The target was Pcc1, a small archaeal protein annotated as a transcription factor. The site combined an exposed β-strand edge with a neighbouring helical face, and the binder was a nanobody. All structures and effects on binding described here came from computational prediction, not from laboratory tests.

Target sequence: MNSDAEIRIDTPNAGIICKSIGVEGKRSIPRTEVNIDCSDDNLTIRISASDINALRAAINSYMRWINLVMELLEMV

Starting nanobody: QVQLQESGGGLVQAGESLRLSCAASGGISRFKAMGWFRQAPGKEREFVASITWNGIEFYAMDFVKGRFTISRDNSKNTLYLQMNSLKPEDTAVYYCAAKYESPTGITEDEYDYWGQGTQVTVSS

Backbone model:
Amino acid sequence: MNSDAEIRIDTPNAGIICKSIGVEGKRSIPRTEVNIDCSDDNLTIRISASDINALRAAINSYMRWINLVMELLEMV
Amino acid sequence: QVQLQESGGGLVQAGESLRLSCAASGGISRFKAMGWFRQAPGKEREFVASITWNGIEFYAMDFVKGRFTISRDNSKNTLYLQMNSLKPEDTAVYYCAAKYESPTGITEDEYDYWGQGTQVTVSS
């Protein structure tokens, strides 16, 4: 049984965010598959996990990282 | 006192679109996240979509499959759910939810405030 979610961000900073989280996304996370699509103004992360707990953990990890990057960009 | 009121539900034919609205007394700008859940008869309430205060959107992929779009308009204190290409399986009561604290989540336990729900019925 798979649990799937999509995270979508429309921002002119999509490229910067994608580069930052792309390093994290190269790591194999057990029981999850992650696909990151980036364009000029949009970033989409699709996460497929074997169960809802793994899905929630992966989403929380990406959300922490994304929010940190966005906060730093607003400071600069 | 925060009150959430959904509107925009109704009876539609398969393939048609609906736009749900959720008005928040006291405004929506202070919520860290708002979202939509739905509950079909005999089933548990399930996550549909949510959006954070800084514009990050989340969607359940299984049944949404790109057909729904969440948005918010702080000037109108309103959360929206645009539902396209509706199917009979989308028939449910749709609930608006909001939370003040912590990053957005995909489970109903994380939300502090709830609306009364609006019925969406999709006939084939």

Numbering is sequential along each chain, with no antibody scheme. At the start, the binder's CDR2 loop paired with the strand, Glu57 and Tyr59 making backbone hydrogen bonds to target Arg8 and Glu6. Binder Ile56 and Phe58 lay against hydrophobic residues, while Ile106 and Thr107 in CDR3 met the helix. Each variant was made from the running best, initially this design.

## Variant 1: CDR2

The variant with proline in place of Asn54 and aspartate in place of Glu57 was predicted to be strongly detrimental. Binder Asn54 had hydrogen-bonded to target Asn67, and Glu57 had paired with target Arg8. No reliable binding arrangement emerged, so there were no new contacts to explain the loss, though proline may have distorted the loop.

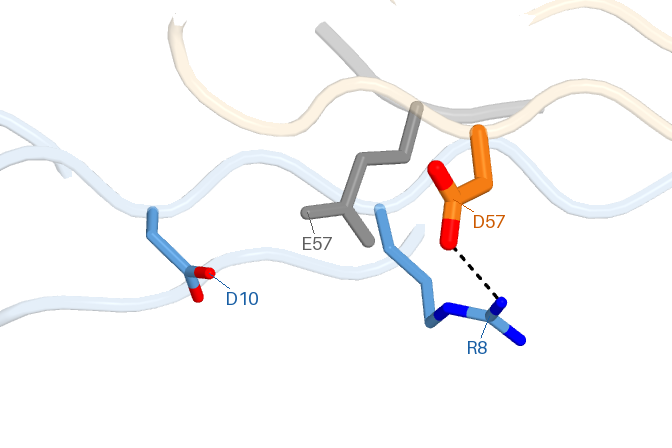
Aspartate (orange) in place of Glu57 (gray), with target Arg8 and Asp10 (blue). The close-ups each come from a single predicted structure, whose polar contacts are dashed; the text counts only contacts that most of the models share.

## Variant 2: CDR2

With arginine in place of Trp53, threonine in place of Asn54 and isoleucine in place of Phe58, the prediction rose above the starting design, and all three were kept. Position 53 made no consistent contact either way, and Thr54 only grazed target Asn67. Ile58 held target Ile59 and Met63 but gave up Ile7, while binder Thr104 gained packing against target Asn60 and Met63. A smaller residue at 58 may have let CDR3 settle closer.

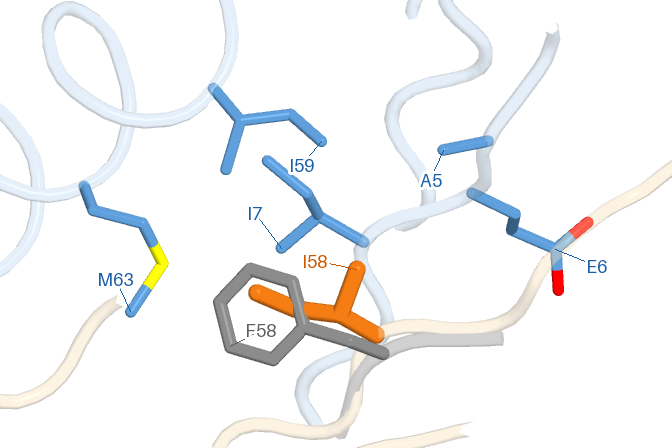
Isoleucine in place of Phe58, with target Ile7, Ile59 and Met63.

## Variant 3: CDR3

With glycine in place of Pro103 and serine in place of Thr104, the binder was expected to bind more tightly, and this became the running best. Gly103 made little contact, as had proline. Ser104 rested on target Ile59 instead of Asn60 and Met63, with a backbone hydrogen bond to Asn60. Binder Thr54, Ile56 and Glu57 gained contacts with target Asn67, Ile66 and Arg8 respectively, suggesting that a slimmer CDR3 helped CDR2 seat itself.

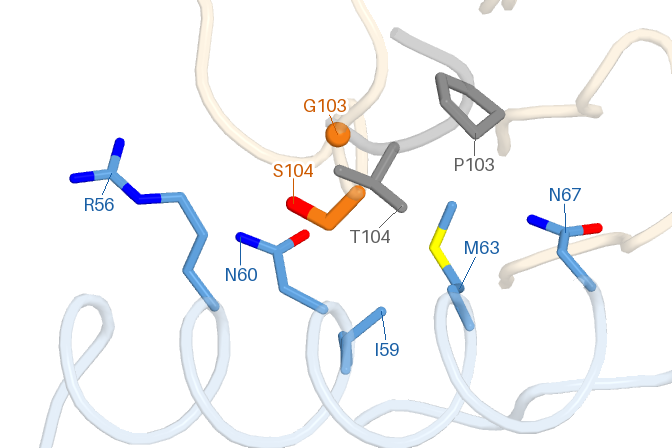
Serine in place of Thr104 and glycine in place of Pro103, with target Ile59, Asn60 and Met63.

## Variant 4: CDR3

Glycine in place of Thr107, serine in place of Asp109 and glutamine in place of Glu110 hurt predicted binding badly. All three originals had touched target Arg56: Thr107 by packing and a hydrogen bond, Asp109 by a salt bridge, and Glu110 lightly. Only a faint glycine contact remained, and packing from position 107 onto target Ile52 vanished. Stripping both cover and countercharge from the arginine probably caused the loss.

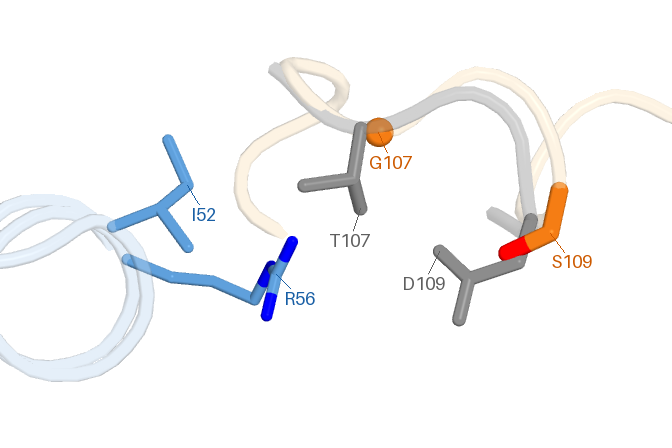
Glycine in place of Thr107 and serine in place of Asp109, with target Ile52 and Arg56.

## Variant 5: CDR2

For valine in place of Gly55 and isoleucine in place of Tyr59, the computed verdict was detrimental. Valine, like glycine, only brushed target Arg8 and Ile9. The new isoleucine kept the backbone bond to target Glu6 but lost the packing against Arg8. Aromatic rings lie well against arginine, which may explain the preference for tyrosine.

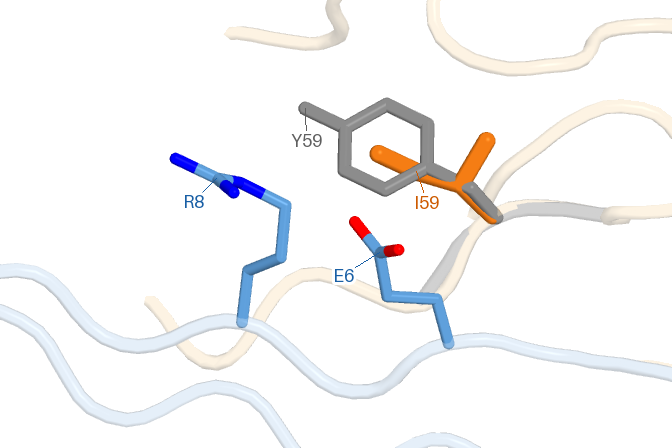
Isoleucine in place of Tyr59, with target Glu6 and Arg8.

## Variant 6: CDR3

Modelling put lysine in place of Tyr100 and proline in place of Gly103 about level with the running best, and neither was kept. Position 100 had no stable contact in either form. Pro103 and Ser104 packed against target Met63, but the three CDR2 contacts gained in variant 3 disappeared. That proline could return at little cost hinted that Ser104 had mattered more in the earlier gain.

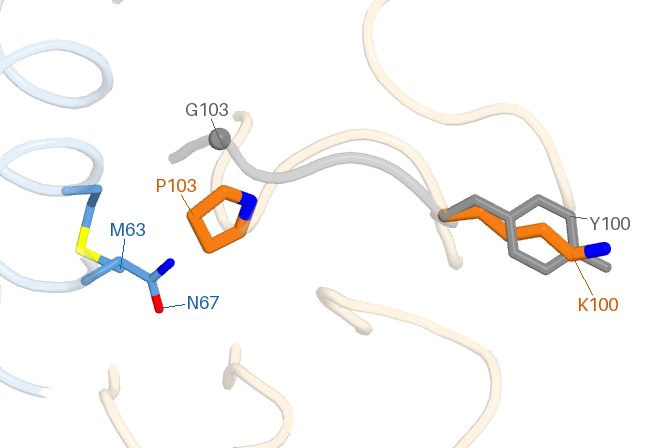
Proline in place of Gly103 and lysine in place of Tyr100, the old binder overlaid on the new pose, with target Met63 and Asn67.

## Variant 7: CDR2

With threonine in place of Ile56 and serine in place of Glu57, binding was expected to be much weaker. Ile56 had nestled among target Met63, Ile66 and Met70, whereas threonine met only Ile9. Ser57 preserved the backbone pairing with target Arg8 and added a hydrogen bond, but lost the packing. A small polar residue at 56 probably suited the greasy helical patch poorly.

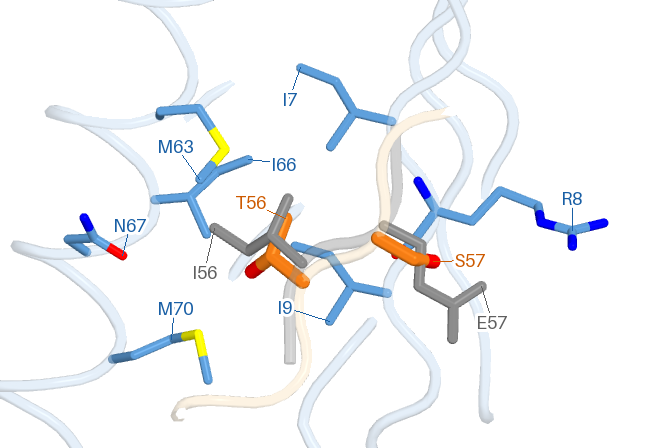
Threonine in place of Ile56 and serine in place of Glu57, with target Arg8, Ile9, Met63, Ile66 and Met70.

## Variant 8: CDR2 and CDR3

Tyrosine in place of Glu57, methionine in place of Ser104 and glutamate in place of Thr107 sharply reduced predicted binding. Locally things looked reasonable: Tyr57 retained target Arg8, Met104 reached target Ile59, Asn60 and Met63, and Glu107 formed a salt bridge with target Arg56. However, binder positions 106 and 107 both lost target Ile52, while binder Ile56 and Ile58 lost target Ile66 and Ile59 respectively. The added bulk may have displaced existing hydrophobic contacts.

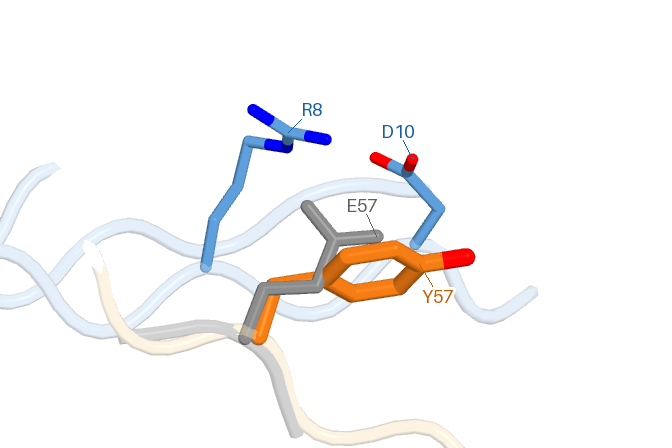
Tyrosine in place of Glu57, with target Arg8 and Asp10.

## Variant 9: CDR2 and CDR3

The variant with phenylalanine in place of Tyr59 and glutamate in place of Ile106 was modelled as highly detrimental. Phenylalanine reproduced tyrosine's contacts. Ile106, however, had covered target Ile52, Leu55, Arg56 and Ile59, and glutamate retained only Arg56. Binder Asp109 also lost its salt bridge. Putting a charge on that hydrophobic patch was the likelier cause.

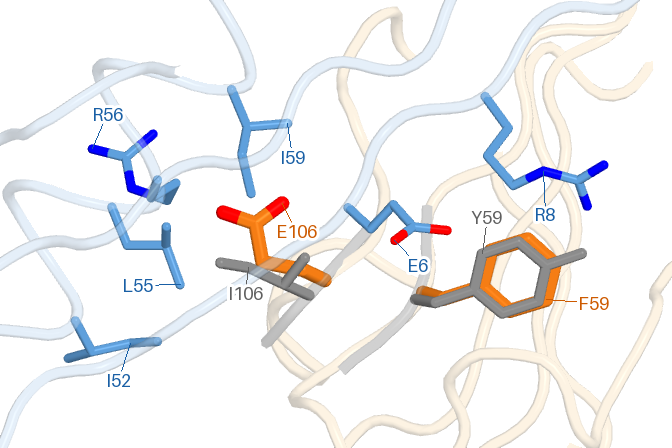
Phenylalanine in place of Tyr59 and glutamate in place of Ile106, with target Arg8, Ile52, Leu55, Arg56 and Ile59.

## Variant 10: CDR2

Tyrosine in place of Glu57 and aspartate in place of Tyr59 were predicted to fall far below the running best. Both backbone bonds survived, and Tyr57 still leaned on target Arg8. Asp59 traded aromatic packing for a salt bridge to that arginine, but also sat near the target's negative Glu6. Repulsion and the missing ring plausibly outweighed the new attraction.

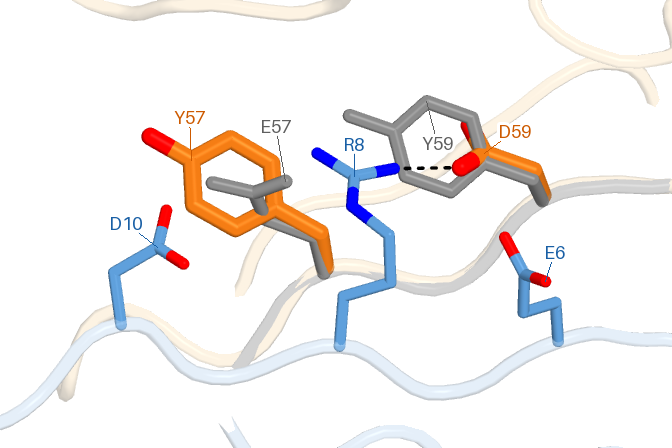
Aspartate in place of Tyr59 and tyrosine in place of Glu57, with target Glu6, Arg8 and Asp10.

## Variant 11: CDR2 and CDR3

With histidine in place of Thr54 and leucine in place of Gly103, the binder was expected to bind less tightly. His54 exchanged the hydrogen bond to target Asn67 for one to Glu74 and touched Met70, while Leu103 lay against target Met63 and Asn67. Yet binder Ser104 lost both its contacts, and Thr107 left target Ile52. The larger residues may have propped CDR3 away from the helix.

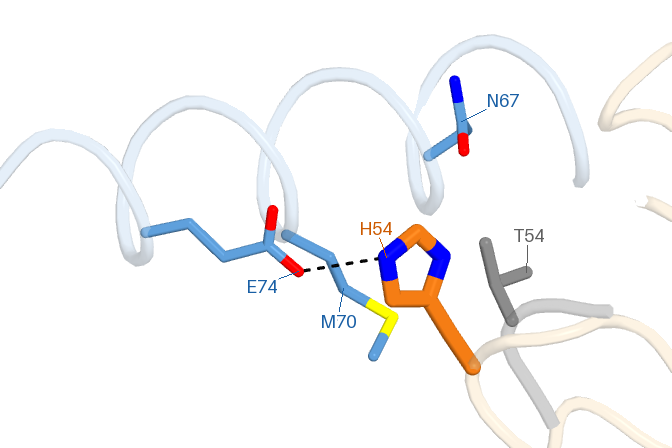
Histidine in place of Thr54, with target Asn67, Met70 and Glu74.

## Variant 12: CDR3

Tyrosine in place of Gly103 and leucine in place of Ile106 greatly hurt computed binding. Leucine touched the same target residues as isoleucine, and Tyr103 added packing against target Met63 and Asn67. Meanwhile binder Ser104 lost target Ile59, and the salt bridge from binder Asp109 broke. Bulk at 103 again looked suspect, though a poorer fit of leucine could not be excluded.

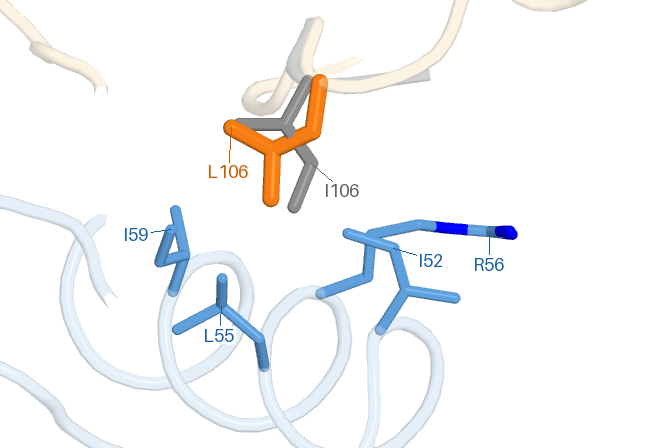
Leucine in place of Ile106, with target Ile52, Leu55, Arg56 and Ile59.

## Variant 13: CDR2

For phenylalanine in place of Ile58 and arginine in place of Tyr59, the predicted effect was severely detrimental. Phe58 reached target Ile7 and Met63 as well as Ile59. Arg59 formed a salt bridge with target Glu6 but brought positive charge close to Arg8. Binder Thr54, Ile56 and Glu57 each lost a contact, suggesting that CDR2 as a whole sat less well.

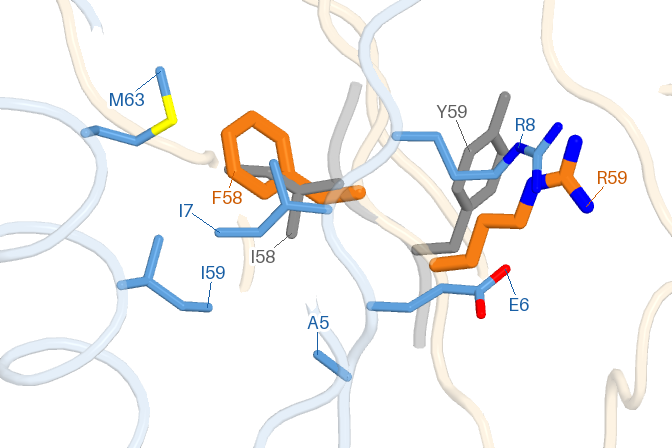
Arginine in place of Tyr59 and phenylalanine in place of Ile58, with target Glu6, Ile7, Arg8, Ile59 and Met63.

## Variant 14: CDR2

Leucine in place of Ile58, again with arginine in place of Tyr59, came out below the running best in the prediction. Leu58 contacted target Ile59 and Met63, Arg59 met the same mixed charges, and binder Asp109 lost its salt bridge. This variant differed from the previous one only at 58, so its milder loss favored leucine over phenylalanine there, at least beside arginine.

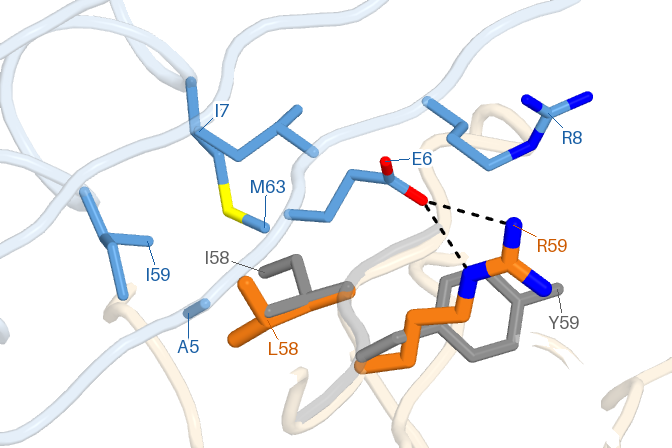
Arginine in place of Tyr59 and leucine in place of Ile58, with target Glu6, Arg8, Ile59 and Met63.

## Variant 15: CDR3

With valine in place of Ser104 and glutamine in place of Asp109, weaker binding was expected. Valine kept serine's contacts and added packing against target Asn60. Neutral Gln109 could not replace the salt bridge to target Arg56, and binder Thr107 lost both its hydrogen bond to that arginine and its contact with target Ile52. The cost probably arose around the arginine.

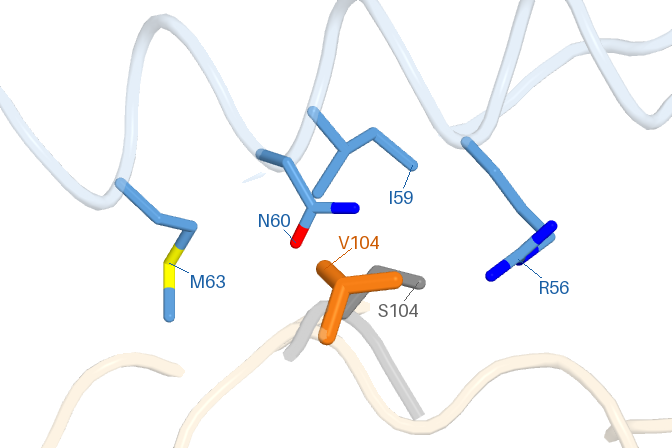
Valine in place of Ser104, with target Arg56, Ile59, Asn60 and Met63.

## Variant 16: CDR2 and CDR3

Threonine in place of Ile56, serine in place of Glu57 and threonine in place of Asp109 did heavy damage to predicted binding. The binder shifted, with Thr56 meeting target Val34, Ser57 pairing with the backbone of target Val34 and Ile36, and Thr109 finding no lasting partner. Variant 7 had stayed on the original strand with the first two changes alone, so Asp109 may have helped hold the weakened binder in position.

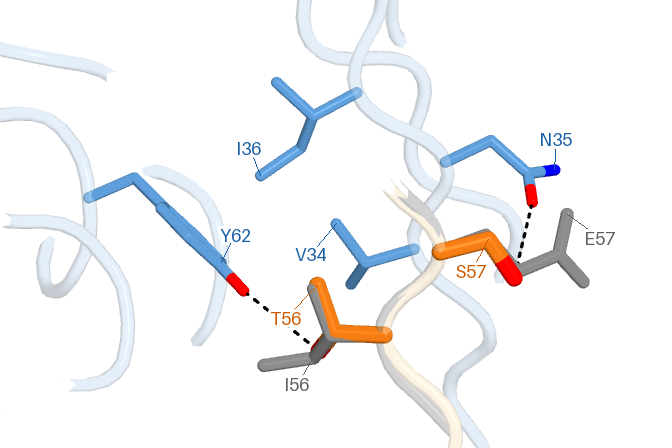
Threonine in place of Ile56 and serine in place of Glu57, the old binder overlaid on the new pose, with target Val34, Asn35, Ile36 and Tyr62.

## Variant 17: CDR2 and CDR3

The variant with valine in place of Ile56 and glutamate in place of Asp109 was computed to be detrimental. Valine, one carbon smaller, touched target Ile9 instead of Met63, Ile66 and Met70. Glutamate, one carbon longer, missed the salt bridge to target Arg56, and binder Thr107 lost its hydrogen bond there. Both changes preserved chemical character, so side-chain length apparently mattered at one or both positions.

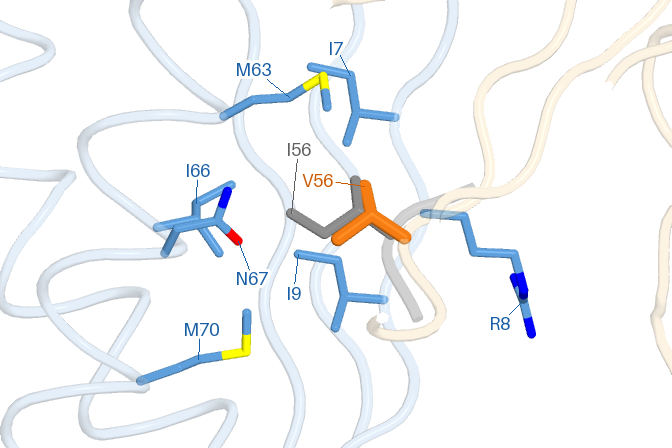
Valine in place of Ile56, with target Ile9, Met63, Ile66 and Met70.

## Variant 18: CDR2 and CDR3

Modelling ranked glutamine in place of Glu57 and valine in place of Thr107 above the running best, and both were kept. Gln57 preserved the contacts with target Arg8 and replaced a like-charge encounter with target Asp10 by a hydrogen bond. Val107 covered target Ile52 and Arg56 without threonine's hydrogen bond. Binder Asp109 lost its salt bridge to that arginine, but Glu110 now supplied one and Ser104 added packing. Relief of repulsion was a plausible reason for the gain, although neither change was tested alone.

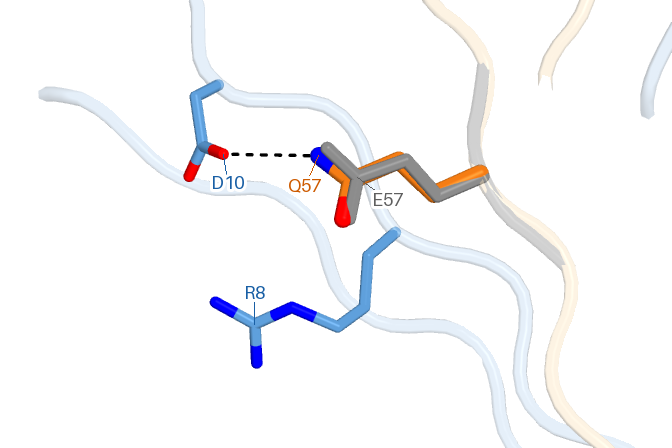
Glutamine in place of Glu57, with target Arg8 and Asp10.

## The overall best and what the predictions favored

Variant 18 was the overall best, with a confidently modelled interface and far better predicted binding than the start. It carried Arg53, Thr54, Gln57, Ile58, Gly103, Ser104 and Val107.

Final nanobody: QVQLQESGGGLVQAGESLRLSCAASGGISRFKAMGWFRQAPGKEREFVASITRTGIQIYAMDFVKGRFTISRDNSKNTLYLQMNSLKPEDTAVYYCAAKYESGSGIVEDEYDYWGQGTQVTVSS

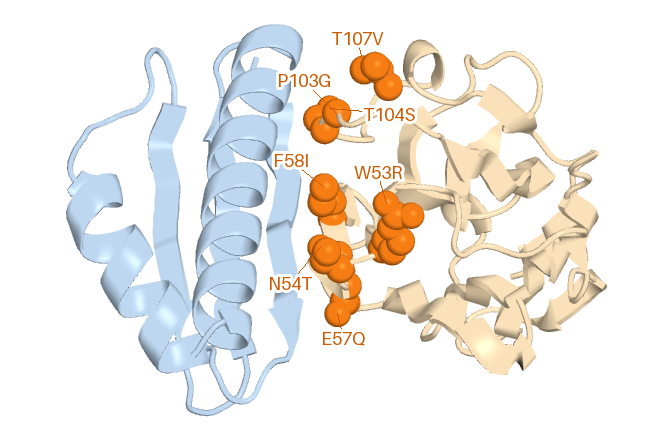
The final complex, with the target pale blue, the binder pale orange and side chains that differ from the start as orange spheres.

Because changes came in groups, preferences at single positions remained inferences. Along the strand, the predictions favored backbone pairing through binder positions 57 and 59, with neutral glutamine at 57 beside target Asp10 and an aromatic ring at 59 against target Arg8. The binder's framework Met61, never varied, extended the interface over target Asp4, Ala5, Glu6 and Arg46.

On the helix, they favored aliphatic side chains: binder Ile56 on target Met63, Ile66 and Met70, binder Ile58 on target Ile59 and Met63, and binder Ile106 and Val107 around target Ile52 and Arg56. The best design also had threonine at 54 bonding to target Asn67, small residues at 103 and 104, and a CDR3 acid within reach of target Arg56.

The predictions argued against either charge at binder position 59, a smaller residue at 56, a ring at 58, bulk at 103, charge at 106 and replacing Asp109. New salt bridges or extra packing repeatedly failed to help when established contacts were lost along the way.